The target is the Rho-binding antiterminator from an endosymbiont of the unidentified scaly snail isolate Monju.

Target sequence: MHSELEQLVMHSFRGWVYWLGHAGETACEGRLLDLRVRDGVEYLVLDTSGGRCEVRLDRLRQIVDPAGRVCWRQKTDTQEAGDVTG

Starting nanobody, numbered sequentially along the chain: QVQLQESGGGLVMTGGSLRLSCAVSGRTSGIIFMAWFRQAPGKEREFVSGMLLGIGTTYSADSVKDRFTISRDKTKNTVYLQMNSLKPEDTAVYYCAAVSGMITIERISESDFNYWGQGTQVTVSS

Modelled complex:
Amino acid sequence: MHSELEQLVMHSFRGWVYWLGHAGETACEGRLLDLRVRDGVEYLVLDTSGGRCEVRLDRLRQIVDPAGRVCWRQKTDTQEAGDVTG
Amino acid sequence: QVQLQESGGGLVMTGGSLRLSCAVSGRTSGIIFMAWFRQAPGKEREFVSGMLLGIGTTYSADSVKDRFTISRDKTKNTVYLQMNSLKPEDTAVYYCAAVSGMITIERISESDFNYWGQGTQVTVSS
Repeated sequence: MHSELEQLVMHSFRGWVYWLGHAGETACEGRLLDLRVRDGVEYLVLDTSGGRCEVRLDRLRQIVDPAGRVCWRQKTDTQEAGDVTG
Repeated sequence: QVQLQESGGGLVMTGGSLRLSCAVSGRTSGIIFMAWFRQAPGKEREFVSGMLLGIGTTYSADSVKDRFTISRDKTKNTVYLQMNSLKPEDTAVYYCAAVSGMITIERISESDFNYWGQGTQVTVSS
């Protein structure tokens, strides 16, 4: 279920995005541009100061607004729904 | 512009405790990670402890992880380093630093940090 994330993208949300990247825990500030599917895997597309970045939804952890409020959090507590299936 | 100002350094005996403060002012909305570094005479500046501001996760160098704790007070825009069980090897100038943009925790580097304080001296005597 991505309705909250889709809403953030539709409103061009800008904030802090936290994910588990290949090299470890990664955080950046950016604008949410799009949700895309490639080869069955869902991605969040970000516009950051370092350029465009794609984050797998199953590795995305949190999105936080500039005031520090959590606007989206990955669901991690169920046996079969521990990741966002893409 | 972001300005960082350290305080709380001084002379302390081995085994003692000290709390450093870093006041953050200016346009702070882009700051995602704050950290303490230290530099002993004749040595390279090294990472001590850091915090992801949005989610609050903290990271510390192995040499200090059981003795030093980073924290912050959102209402005062202040980050702290609580240093316990101090040793002469902890003697250094301590710097507060901040990241704007992006950081990867497994690869923390001085070059990731956009803003630096002027430093505060900590001296641990035997």

Every structure and every change in binding here comes from prediction, not measurement.

We begin by changing the nanobody's leucine 52 to isoleucine, in CDR2, where the leucine rests against target Tyr18. Predicted binding is weaker, so the starting design remains our reference. No reliable binding mode emerges; perhaps branching nearer the backbone spoils the fit against the ring.

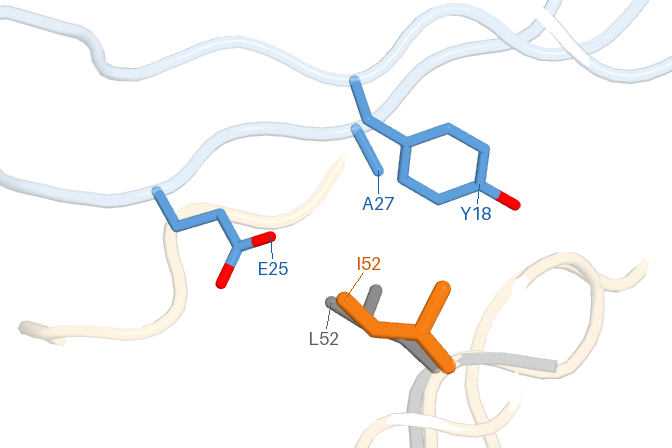
Leucine 52 to isoleucine near target Tyr18, Glu25 and Ala27, with the old side chain gray, the new one orange and the target blue. Throughout, dashed lines are the polar contacts of just the one model drawn; the text goes by what most predictions agree on, which may be fewer bonds.

Now take isoleucine 31 to valine, a CDR1 position that just grazes target Trp16. Predicted binding is essentially unchanged, and the reference stays. Valine grazes the same ring, while the binder's Ile32 picks up target Glu29. The missing methyl group apparently matters little.

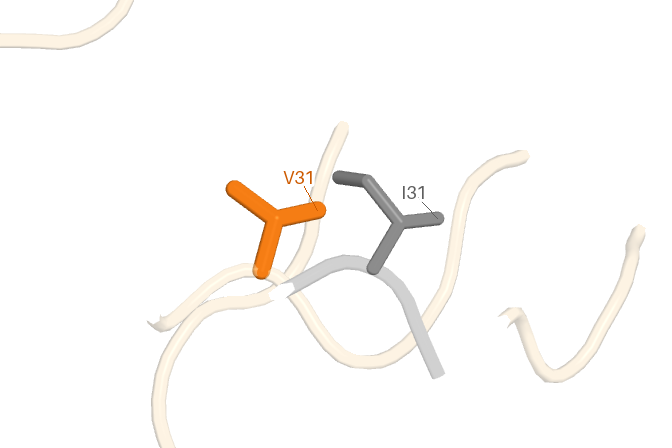
Isoleucine 31 to valine, with no target residue near enough to draw.

In CDR3 we change aspartate 112 to threonine. The aspartate has no lasting contact with the target. This design ranks higher and becomes the reference. Threonine makes no lasting contact either, so the interface offers no explanation.

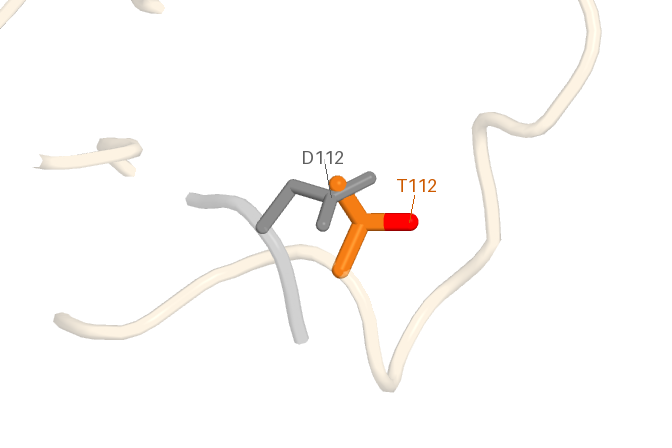
Aspartate 112 to threonine, with no target residue in range.

Next come glycine 101 to glutamate and threonine 104 to histidine. The glycine shares a backbone hydrogen bond with target Glu29; the threonine lies against target Ala23 and Gly24 and hydrogen-bonds to Thr26. Predicted affinity falls sharply, and we keep neither mutation. The binder cannot be placed with confidence. An acid near Glu29 or a ring in the threonine's niche could each be responsible.

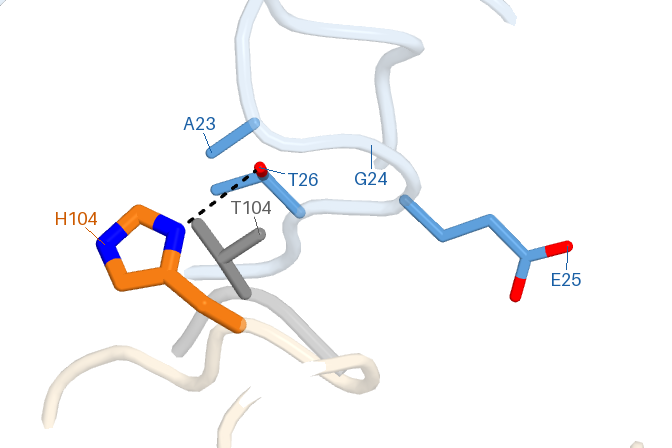
Threonine 104 to histidine beside target Ala23, Gly24, Glu25 and Thr26.

Consider serine 100 to glutamine with methionine 102 to lysine. The serine is clear of the target, while the methionine nestles among target Trp19, Thr26, Cys28 and Cys53. The design is expected to be a weaker binder and is set aside. Gln100 stays clear, and Lys102 retains those neighbors except Cys53. Lysine may suit this patch less well, but we cannot separate the two mutations.

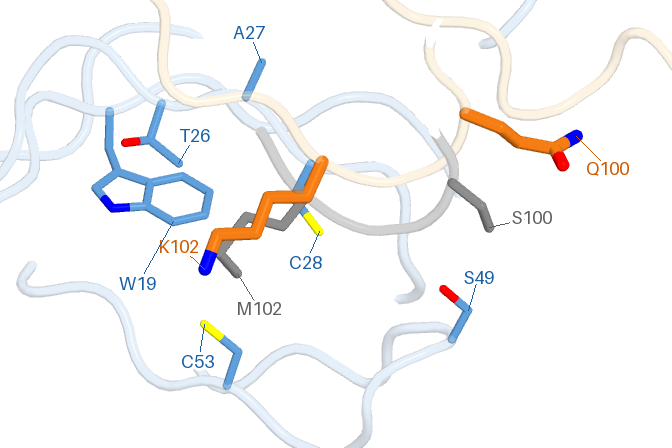
Methionine 102 to lysine and serine 100 to glutamine, with target residues including Trp19, Thr26, Cys28 and Cys53.

We now combine isoleucine 32 to leucine, isoleucine 103 to phenylalanine and threonine 104 to lysine. Ile32 meets target Trp16, Cys28 and Glu29, Ile103 pairs its backbone with target Ala27, and Thr104 bonds to target Thr26. Predicted binding is far weaker, and the reference stands. No dependable complex is found. Larger side chains may disturb CDR3's alignment with the target strand, though no single mutation can be blamed.

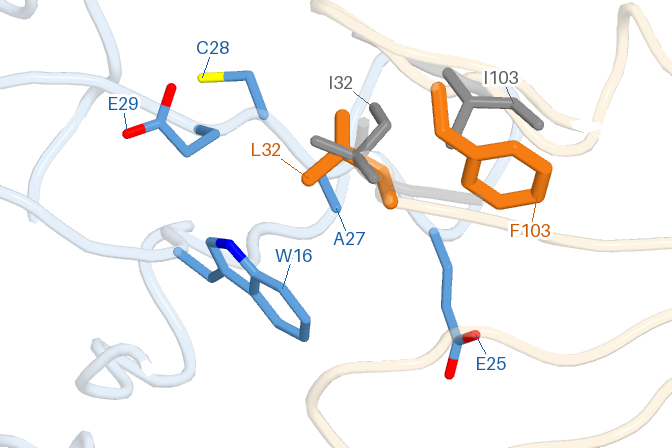
Isoleucine 32 to leucine and isoleucine 103 to phenylalanine near target Trp16, Ala27, Cys28 and Glu29.

Isoleucine 31 to valine returns, joined by glycine 101 to methionine and arginine 107 to alanine. On the target, Ile31 brushes Trp16, Gly101 bonds to the Glu29 backbone, and Arg107 leans on Ala23. The design ranks far lower and is dropped. Its placement is uncertain. Since the valine alone was neutral, suspicion falls on crowding at 101 or lost contact at 107.

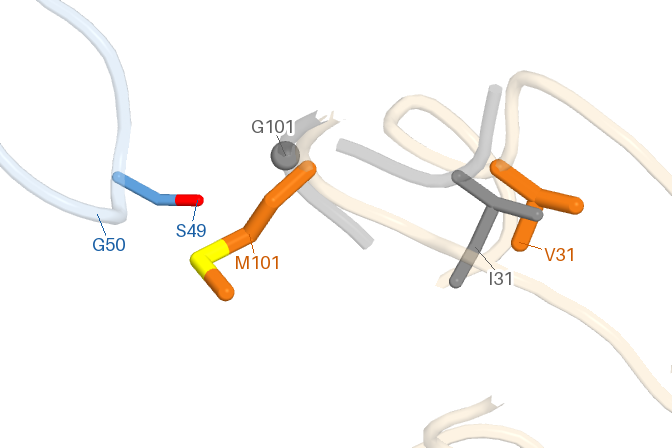
Glycine 101 to methionine and isoleucine 31 to valine, with target Ser49 and Gly50.

Now we try tyrosine 59 to arginine and glutamate 106 to tyrosine. The tyrosine hydrogen-bonds to target Glu25. The glutamate lies against target Gly24 and bonds to the Glu25 backbone, despite their like charges. Predicted binding is greatly reduced, so the reference holds. No convincing arrangement appears. The charges look more complementary on paper, but the original hydrogen bonds probably matter more.

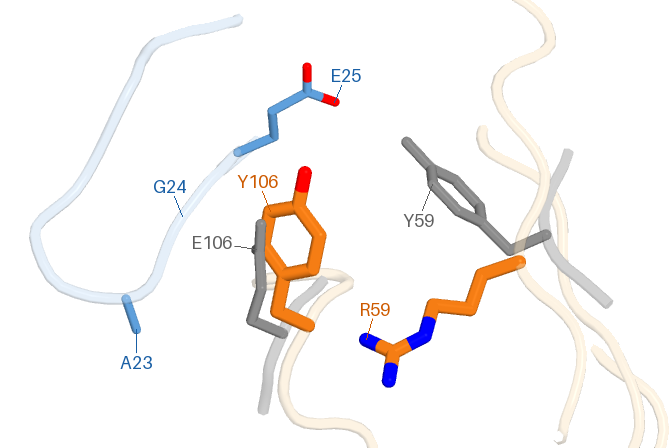
Glutamate 106 to tyrosine and tyrosine 59 to arginine near target Ala23, Gly24 and Glu25.

What about isoleucine 105 to tyrosine? The isoleucine sits against target Glu25, and their backbones are hydrogen-bonded. Predicted affinity falls steeply, and we keep the isoleucine. The complex is no longer well defined. Tyrosine could offer the same backbone bond, so its bulk or its lack of beta branching is the likelier problem.

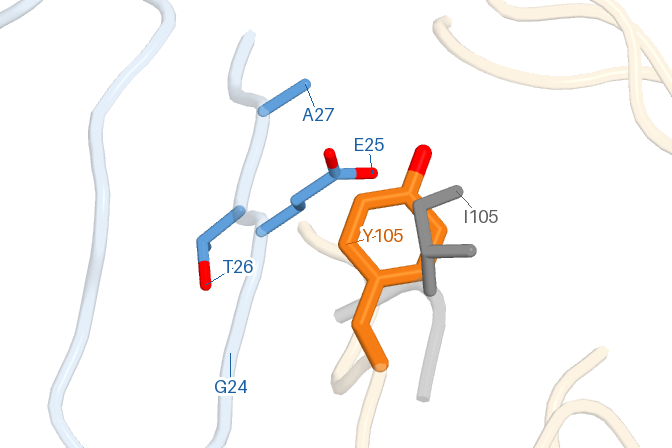
Isoleucine 105 to tyrosine, laid onto the earlier pose beside target Gly24, Glu25, Thr26 and Ala27.

Here we make leucine 53 to glycine, glycine 54 to threonine and isoleucine 103 to threonine. Leu53 skims target Trp16, Gly54 skims target Trp16, Val64 and Gly68, and Ile103 pairs with the target's Ala27 backbone. We expect a much weaker binder and carry nothing forward. No trustworthy pose results. A reshaped CDR2 or a more polar residue at 103 might explain it.

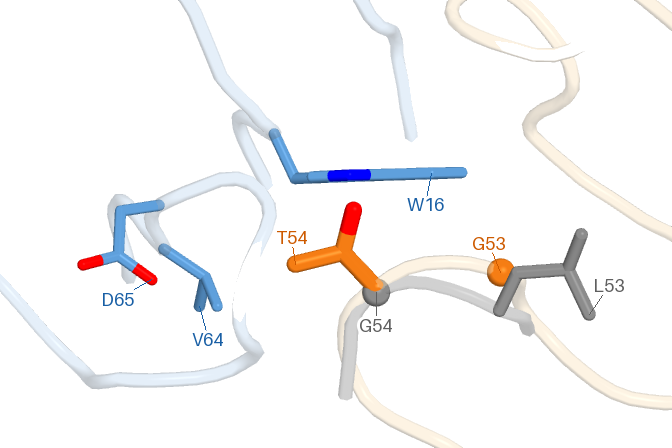
Glycine 54 to threonine and leucine 53 to glycine, laid onto the earlier pose near target Trp16, Val64 and Asp65.

Next are leucine 52 to phenylalanine, glycine 54 to arginine and methionine 102 to arginine. The leucine contacts target Tyr18, the glycine lies lightly by target Trp16, Val64 and Gly68, and the methionine occupies the target's Trp19 and Cys28 patch. Predicted binding is far stronger, and this is our new reference.

Phe52 holds target Tyr18 and adds Ala27. Arg54 lies against target Trp16 and Pro66 and hydrogen-bonds to the proline's backbone. Arg102 meets target Thr26 and Cys28, while the binder's Gly101 loses its bond to Glu29. The fuller CDR2 contact plausibly drives the gain, although this design cannot divide the credit.

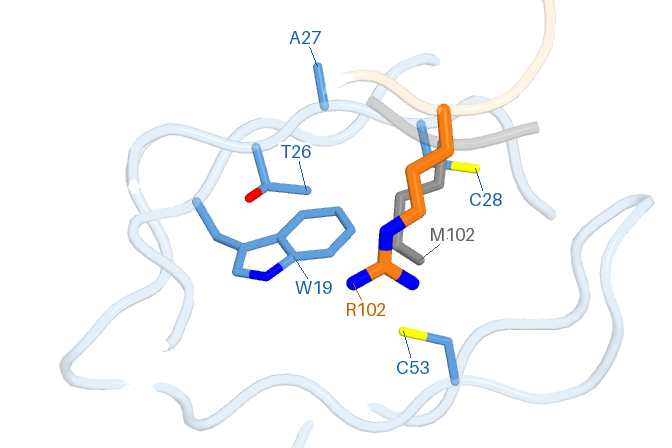
Methionine 102 to arginine among target Trp19, Thr26, Ala27, Cys28 and Cys53.

We turn to glutamate 106 to glycine, at the residue that contacts target Gly24 and bonds to the Glu25 backbone, close to that residue's negative charge. The design ranks much lower, so glutamate stays. Glycine manages only a faint touch on target Ala23. The lost contacts, and perhaps a floppier loop, seem to outweigh any relief from repulsion.

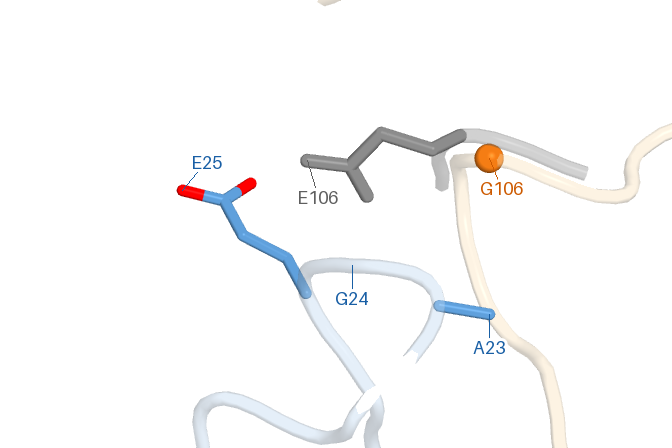
Glutamate 106 to glycine beside target Ala23, Gly24 and Glu25.

Take isoleucine 55 to phenylalanine, threonine 104 to serine and arginine 107 to methionine. On the target, Ile55 covers Tyr18 and Val64, Thr104 meets Ala23, Gly24 and Thr26, and Arg107 meets Ala23. Predicted binding is much reduced, and the reference is retained. The binder finds no secure position. Crowding at 55 or looser packing in CDR3 could contribute, but the effects are entangled.

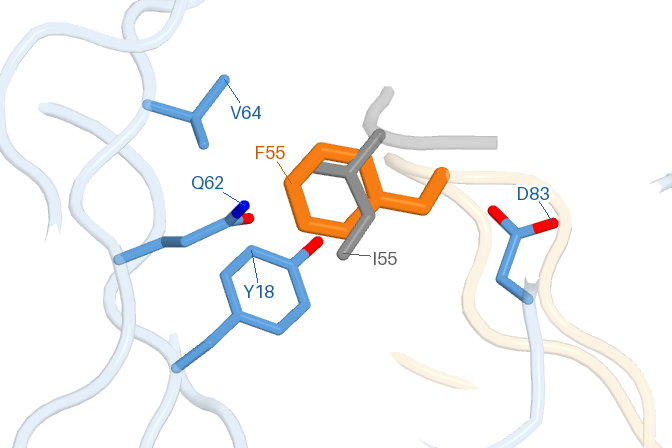
Isoleucine 55 to phenylalanine near target Tyr18, Gln62, Val64 and Asp83.

Now comes arginine 54 to methionine. The arginine lies along target Trp16 and Pro66 and bonds to the proline's backbone. Predicted affinity falls, so arginine remains. Methionine preserves the packing but not the hydrogen bond, which suggests that arginine's polar tip contributes in its own right.

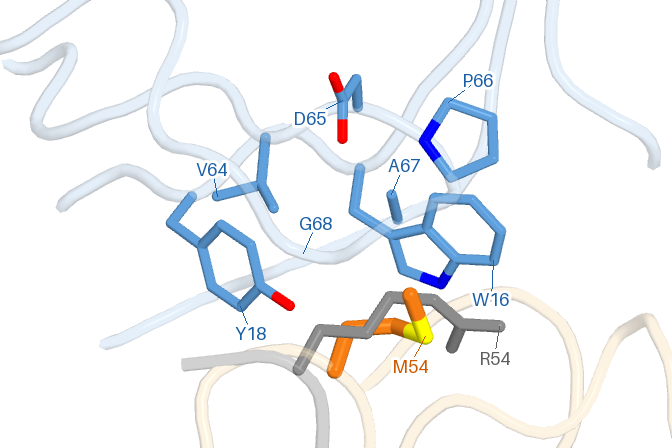
Arginine 54 to methionine near target Trp16, Tyr18 and the stretch from Val64 to Gly68.

In CDR1 we pair glycine 30 to leucine with isoleucine 31 to leucine. The glycine has no persistent target contact, and the isoleucine only brushes target Trp16. Predicted binding is improved, and this becomes the reference. Both positions remain as peripheral as before, but the binder's Arg54 now also reaches target Val64. Any benefit is probably indirect, perhaps through loop shape.

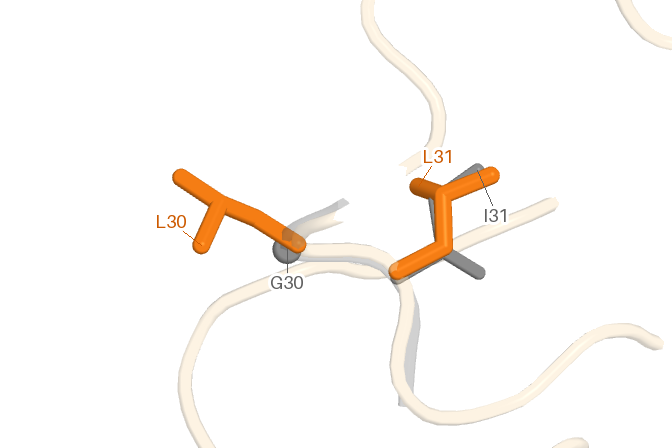
Isoleucine 31 to leucine and glycine 30 to leucine, with no target residue close enough to show.

We then combine arginine 54 to glycine with glutamate 106 to glycine. The arginine spans target Trp16, Val64, Pro66 and Gly68, and the glutamate meets target Gly24; each bonds to the target's backbone. Predicted binding is far weaker, and both mutations are discarded. The glycines barely reach the target, and a new contact between binder Leu53 and target Trp16 apparently cannot compensate. This fits the earlier losses at each position.

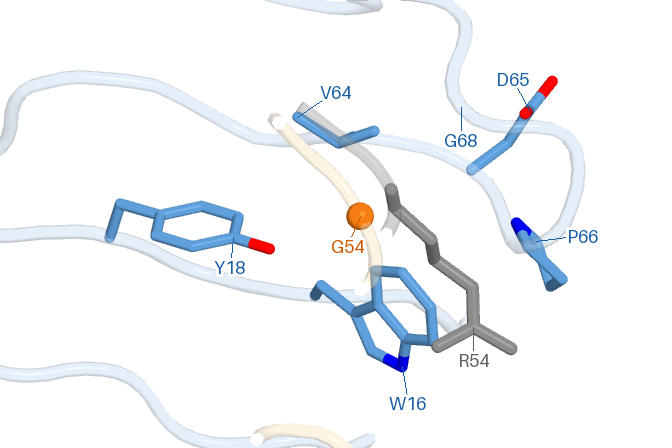
Arginine 54 to glycine near target Trp16, Tyr18, Val64, Pro66 and Gly68.

Consider leucine 53 to valine, where the leucine has no regular target partner. The design ranks about the same, and the reference stays. Valine has no partner either, which probably explains the tolerance.

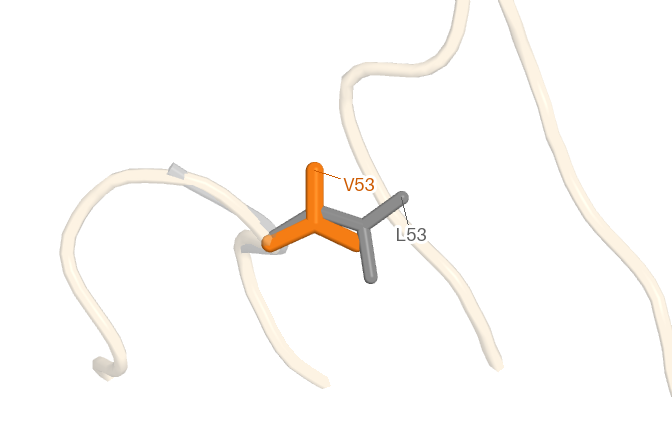
Leucine 53 to valine, with no target residue nearby to draw.

The best design overall is therefore the reference carrying Leu30, Leu31, Phe52, Arg54, Arg102 and Thr112. It is expected to be a far stronger binder than the start, and its interface is modelled with confidence.

Final sequence: QVQLQESGGGLVMTGGSLRLSCAVSGRTSLLIFMAWFRQAPGKEREFVSGMFLRIGTTYSADSVKDRFTISRDKTKNTVYLQMNSLKPEDTAVYYCAAVSGRITIERISESTFNYWGQGTQVTVSS

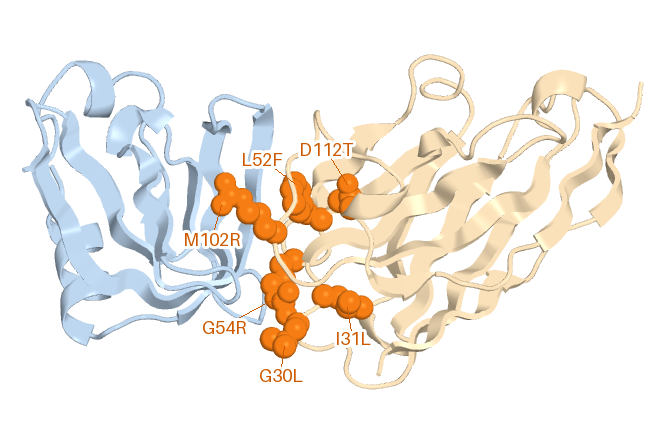
The final complex, with the target pale blue, the binder pale orange and the mutated side chains as orange spheres.

So what does this target want? The predictions favor a CDR3 that runs along its Glu25 to Ala27 strand, with beta-branched Ile103 and Ile105 pairing backbones, Thr104 bonding to target Thr26, and Glu106 bonding to the Glu25 backbone. The binder's Tyr59 supplies another hydrogen bond to Glu25, and Arg107 rests on target Ala23.

Around that strand, they favor nonpolar cover: Ile32 over target Trp16, Ala27 and Cys28, with Phe52 and Ile55 against target Tyr18. Position 54 prefers a long hydrogen-bond donor that can reach the target's Pro66 backbone. Arginine is accommodated at 102, though its own contribution is unresolved.

They argue against isoleucine at 52, tyrosine at 105 and removing Glu106 just because it sits near another acid. Replacing Gly101, Ile103 or Thr104 also looks risky, although those mutations were only tried in combinations.